# Substitutions in a minibinder against 30S ribosomal protein S23

The target is 30S ribosomal protein S23 from Bacteroidota.

Target sequence: MAKINRFEELDVWQLARQVSDDIYWLTQKGTFSKDFELKNQINWASGSIMDNIAEGFRRANRAEFILFLGYSSGSGTEVKSQLYRALDRHHVTLDCFNELYARTDRIGNMLFWLIQSLKKSPVRGLRYKVDEPEIAYLVEDFPDLAP

Starting binder: SLSYEETFALILELLRKLAAESRKELKAAGINPDDPGDYLSEDEMLQIAKILYFFQDLEEKEAQ

Folding the sequences together gives this model.
């Protein structure tokens, strides 16, 4: 079975990378390219999504990964807010706004579920051999599996 | 002891239960759970299971 060993293998990182790249090129065009403050803010925030995922994974620690995924989630919310400003200033079309907003929102949902799963899946419960399957289902729900 | 595949299957089942429980909690709070962003695909659940397995394996090695 294929294992994950590197942050580049994370689907949420790959999606964040695509969004960051698309935002970069979007901010090089037209009126957006001249709104230096918003352009810099949105490029910083979108880059932070993928960078915090990578840094959190590199820490090789569950609690630290959860923390950095939270930072990524916050940066994703910033990007969504900044997309409204880009729309209101007529830097992007409604179709462009909707498309980027949807992908950024999808990243946020992926991060939410990943964080919940990491919080609810105690490592000790997942590694035990349970000789009495009935006990395994009664003692632990899958977030609560006890050692 | 559980095989690698059996452990992975249990992790995947955990994620399916967690997704279902979160929908129930959102609906109980009056939030519409049919927002497409609130659902995980099977591929997304598989990715999360692989991530959980990575940390489980790491933590088992550290406990030794």

All structures and binding effects here are model predictions, so experiments might show something different.

## Round 1: Gln47 to Ala

Gln47, on the binder's second helix, rests against target Asp11 and hydrogen bonds to it. What Ala does, basically, is leave predicted binding about as it was.

Ala still touches Asp11, without the hydrogen bond. The binder shifts, losing a salt bridge to target Arg127 while its Ile51 and Phe54 reach target Ile4, so gains may offset losses. The starting design remains the running best.

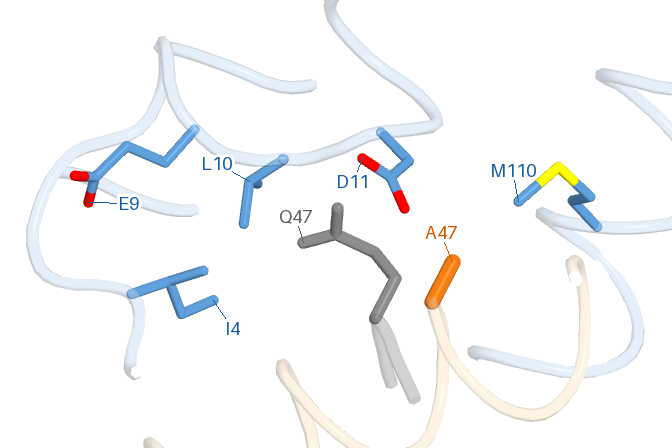
Gln47 to Ala, with the old side chain in gray, the new one in orange and target residues, including Ile4, Leu10 and Asp11, in blue. These views use one predicted model apiece and draw its polar contacts as dashes; the discussion ignores those that don't recur across predictions.

## Round 2: Ile11 to Asn

Ile11, on the binder's first helix, only grazes target Leu126. As far as binding the target goes, Asn is predicted to be strongly beneficial, and this variant becomes the running best.

Asn itself just brushes target Ser121, which hardly explains so large a gain. The benefit may be indirect: binder Gln56 now hydrogen bonds to Ser121, Phe54 reaches target Asn5, and Leu18 trades target Ser117 for Lys120. There are also losses, including the backbone hydrogen bond from binder Gly37 to target Asn109.

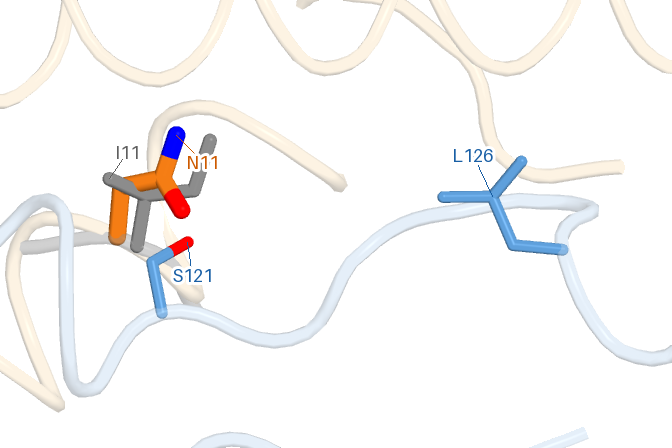
Ile11 to Asn, shown with target Ser121 and Leu126.

## Round 3: Phe55 to Leu

Binder Phe55, on helix 2, nestles among target Phe57, Ala60, Asn61, Arg62, Phe65 and Leu118. The Leu form is predicted to grip the target less tightly, so Phe stays.

Leu reaches only Asn61 and Arg62, and binder Gln56 loses its hydrogen bond to target Ser121. Being hydrophobic is apparently not enough here: the site seems to need the ring's reach to engage its aromatic residues.

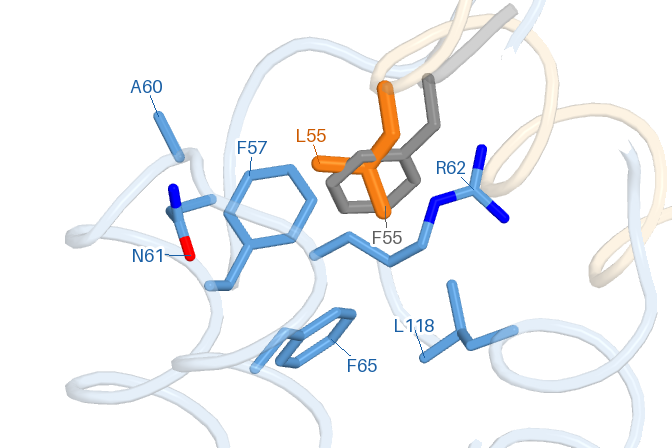
Phe55 to Leu among target Phe57, Ala60, Asn61, Arg62, Phe65 and Leu118.

## Round 4: Lys17 to Ser

Lys17, on binder helix 1, has no lasting contact with the target. Swapping in Ser basically leaves computed binding where it was, and the running best is unchanged.

Ser finds no partner either, which probably explains the indifference. A hydrogen bond from binder Gln56 to the backbone of target Pro122 disappears at no evident cost.

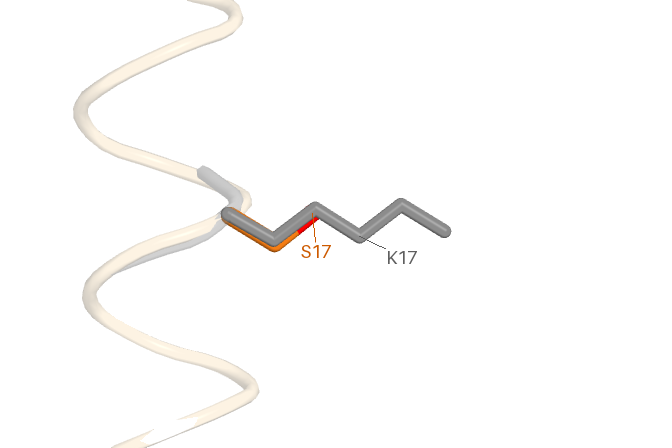
Lys17 to Ser, with the old binder overlaid on the new pose and no target residue near enough to draw.

## Round 5: Glu59 to Arg

Glu59, late in binder helix 2, forms a salt bridge with target Arg62 and lies against Val123 and Leu126. For predicted binding, Arg is severely detrimental, and it is dropped.

The new side chain makes no stable contact. The binder also shifts, losing the backbone hydrogen bond from its Tyr39 to target Asn109 and the packing of its Glu44 against target Met110. The likely cause is charge reversal, which turns attraction to Arg62 into repulsion.

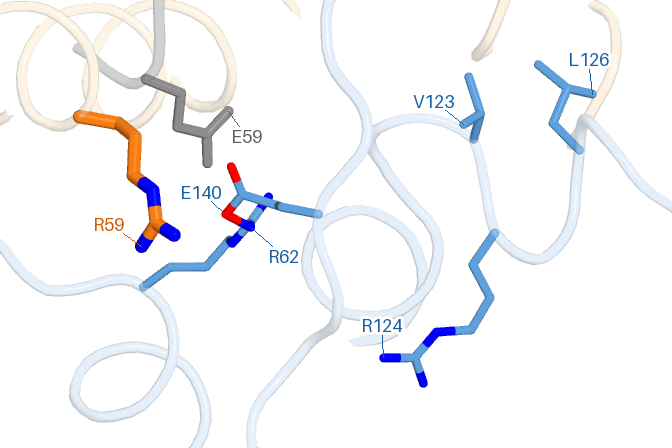
Glu59 to Arg, with target residues including Arg62, Val123 and Leu126.

## Round 6: Phe55 to Gly

This substitution removes the binder ring that sits against target Phe57, Phe65, Leu118 and their neighbors. The Gly form is predicted to hold the target far less tightly, so Phe is retained.

The variant has no reliable bound arrangement from which to read contacts. Gly presumably empties the site that Leu partly filled, and its flexibility may also weaken helix 2.

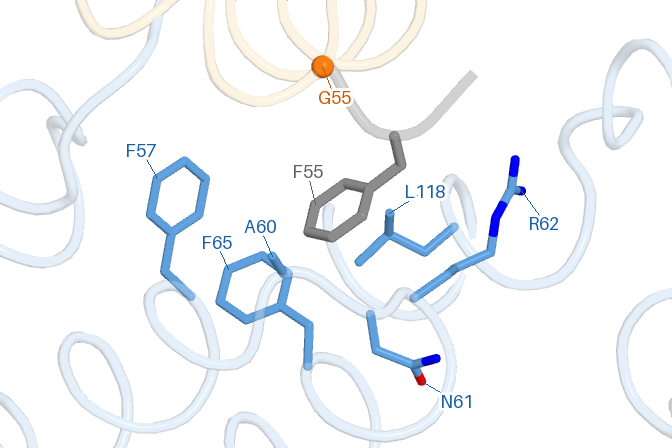
Phe55 to Gly, overlaid on the earlier pose, with target residues including Phe57, Phe65 and Leu118.

## Round 7: Gln56 to Met

On binder helix 2, Gln56 hydrogen bonds to target Ser121 and the Pro122 backbone, and touches Arg124. What Met does is reduce predicted binding, so Gln stays.

Met lies against target Val123 and Arg127 in a shifted pose, and binder Tyr39 loses its backbone bond to target Asn109. Met is similar in size to Gln but lacks the amide, suggesting that this target loop prefers a hydrogen bonding partner to packing alone.

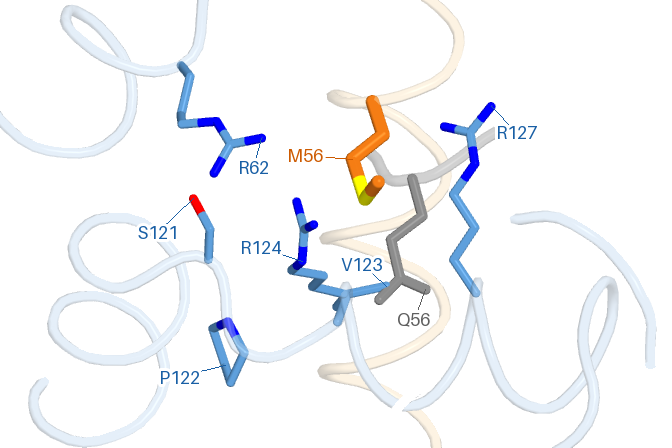
Gln56 to Met, with target residues including Ser121, Pro122, Val123 and Arg127.

## Round 8: Ile48 to His

Ile48, on binder helix 2, sits against target Trp113 and Leu114. As far as modelled binding goes, His is neutral and is not carried forward.

His keeps those contacts and adds a hydrogen bond to target Ser117. Losses elsewhere may cancel that gain: binder Tyr39, Glu44 and Leu52 give up interactions with target Asn109, Met110 and Ser117, respectively.

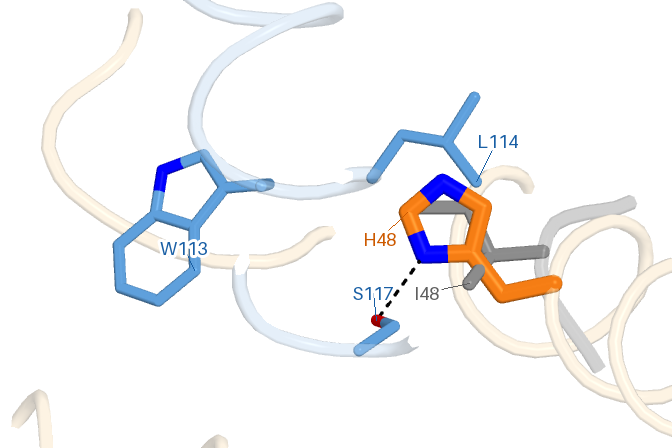
Ile48 to His beside target Trp113, Leu114 and Ser117.

## Round 9: Ser22 to Arg

Ser22, on binder helix 1, touches target Trp113. The Arg form is predicted to grip the target more tightly, and Arg22 joins Asn11 in the running best.

Arg keeps Trp113 and extends to target Phe112. No salt bridge appears, so the gain probably comes from laying a long side chain across aromatic surface that Ser is too short to cover.

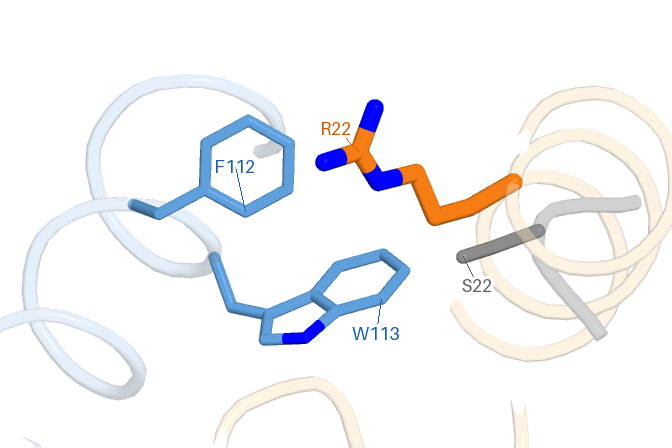
Ser22 to Arg beside target Phe112 and Trp113.

## Round 10: Ala19 to Val

Ala19, a turn earlier on the same binder helix, makes glancing contact with target Trp113. Val basically leaves predicted binding unchanged, so Ala stays.

Val does settle against Trp113. Other binder residues already cover that ring, so there may be little left to gain.

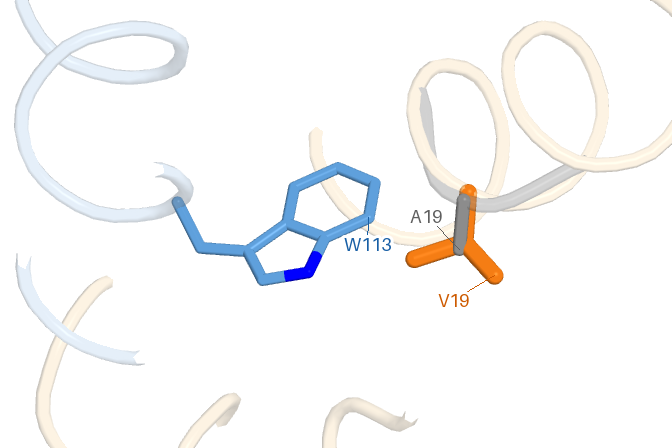
Ala19 to Val next to target Trp113.

## Round 11: Tyr53 to Val

Tyr53, on binder helix 2, leans on target Lys3. In terms of computed binding, Val is neutral, and the running best stands.

Val has no persistent target contact, while binder Glu5 and Gln56 lose their packing against target Met1 and Arg124. These contacts, like the one with Lys3, seem to contribute little.

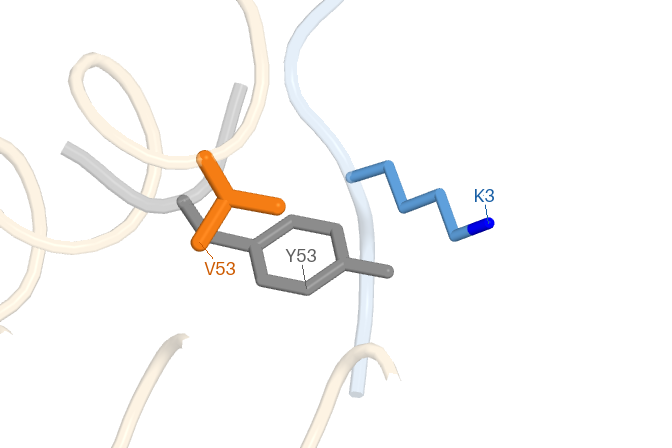
Tyr53 to Val, shown with target Lys3.

## Round 12: Phe8 to Tyr

Phe8, early in binder helix 1, rests on target Met1. The Tyr form is expected to grip about as tightly and is not kept.

Tyr meets the same Met1, and its added hydroxyl gains no hydrogen bond to the target, so the rings appear interchangeable.

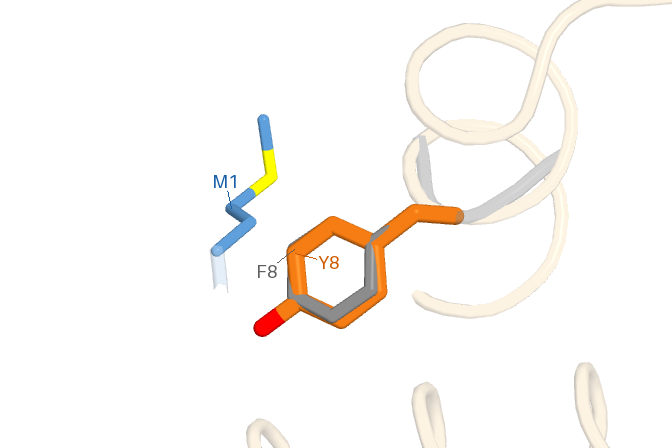
Phe8 to Tyr near target Met1, with the old binder overlaid on the new pose.

## Round 13: Glu60 to Trp

Near the end of binder helix 2, Glu60 lies against target Arg124 and forms a salt bridge with it. What Trp does, in the prediction, is leave binding much as it was. Glu stays.

Trp covers Arg124 and target Gly125. Either that packing compensates for the salt bridge, or the bridge is worth little to begin with.

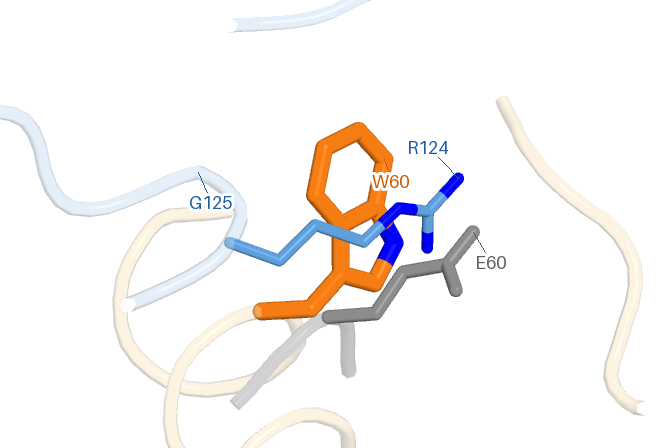
Glu60 to Trp beside target Arg124 and Gly125.

## Round 14: Gly37 to Asp

Gly37, in the loop between the binder's helices, only skims target Asp105 and Asn109. As far as predicted binding goes, Asp is neutral and is not adopted.

It puts a negative charge near the negative Asp105, which would normally be unfavorable. Perhaps water and loop flexibility soften the repulsion.

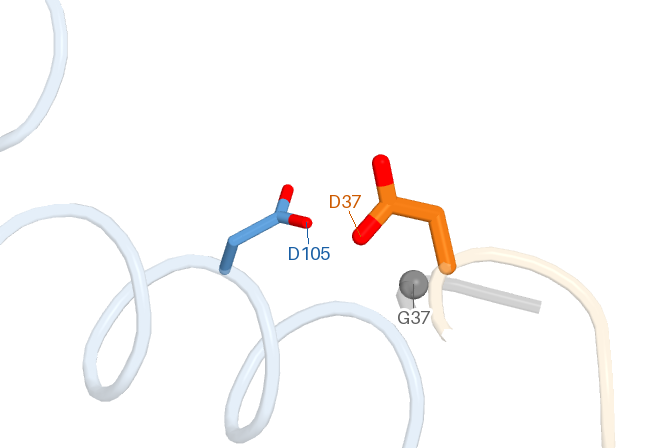
Gly37 to Asp near target Asp105.

## Round 15: Phe8 to Val

Here the binder's Phe8, which contacts target Met1, gives way to a smaller, branched side chain. The Val form holds on about as tightly in the prediction, so Phe remains.

Val still reaches Met1, as binder Lys50 now does, while binder Glu44 loses target Met110. Together with Tyr, this suggests that position 8 accepts a ring without needing one.

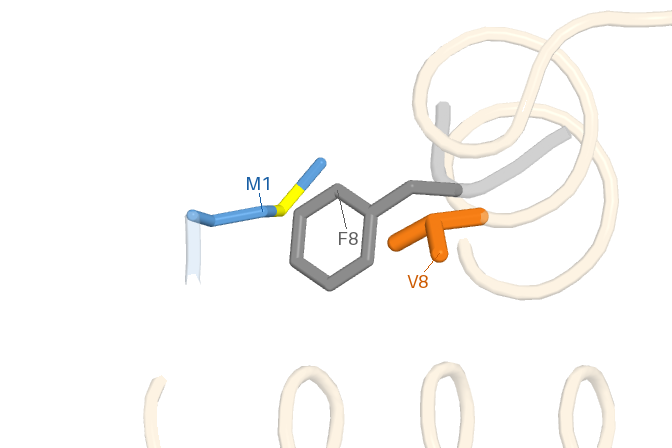
Phe8 to Val next to target Met1.

## Round 16: Asp38 to Tyr

Asp38, in the binder's loop, has only faint contact with target Asn109 and Trp113. What Tyr does, basically, is boost predicted binding, and it enters the running best alongside Asn11 and Arg22.

Residue 38 now makes a backbone hydrogen bond to Trp113. Since the backbone is involved, Tyr may help by positioning the loop. Removing a negative charge could also contribute, but this substitution cannot separate those effects.

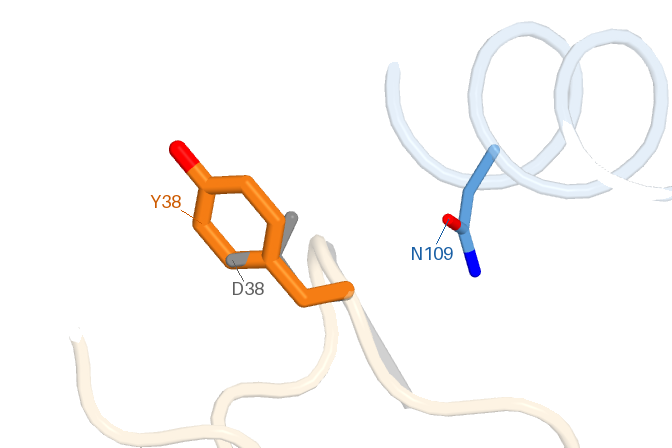
Asp38 to Tyr, shown with target Asn109.

## Round 17: Leu15 to Ile

Leu15, on binder helix 1, lightly brushes target Ser117. For modelled binding, Ile is neutral, and Leu stays.

Ile is just as marginal to the interface, which may be why its different branching matters little. Binder Ala19 and Lys50 pick up packing against target Trp113 and Ala2 without a clear benefit.

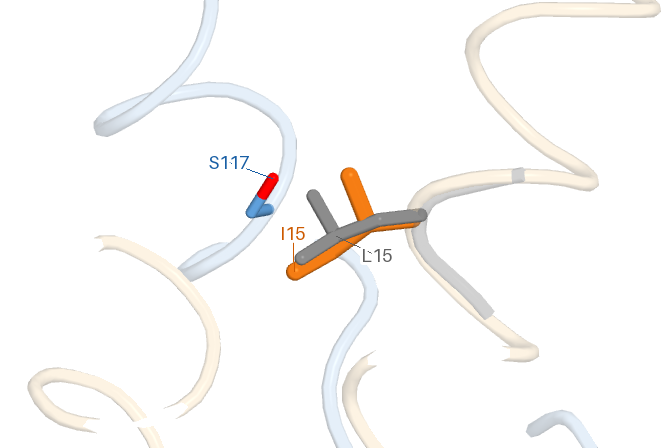
Leu15 to Ile near target Ser117.

## What this target wants from a binder

The best design overall combines Ile11 to Asn, Ser22 to Arg and Asp38 to Tyr. It is predicted to bind far better than the start, with a confidently modelled interface.

Final binder: SLSYEETFALNLELLRKLAAERRKELKAAGINPDDPGYYLSEDEMLQIAKILYFFQDLEEKEAQ

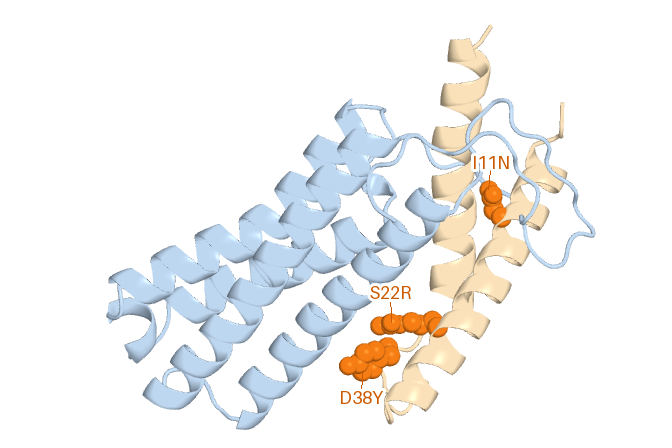
The final complex, with the target in pale blue, the binder in pale orange and the substituted Asn11, Arg22 and Tyr38 as orange spheres.

On binder helix 2, the predictions favor a large aromatic at 55 for the site around target Phe57, Phe65 and Leu118, a hydrogen bonding amide at 56 for target Ser121, and an acid at 59 opposite target Arg62. Binder Ile51, Leu52, Phe54 and Leu58 extend the hydrophobic face, and Glu44 pairs with target Arg106, although none of these is tested by substitution.

Around target Phe112 and Trp113, the predictions favor the long Arg at binder position 22 and Tyr at loop position 38. At position 11 they strongly prefer Asn to Ile, apparently through contacts made elsewhere. Binder positions 8, 15, 17, 19, 37, 47, 48, 53 and 60 tolerate the substitutions tried, so a contact gained or lost does not by itself imply a change in predicted binding.

The changes to avoid, according to the predictions, are shrinking binder Phe55, replacing the Gln56 amide with a nonpolar group, and putting a positive charge at 59.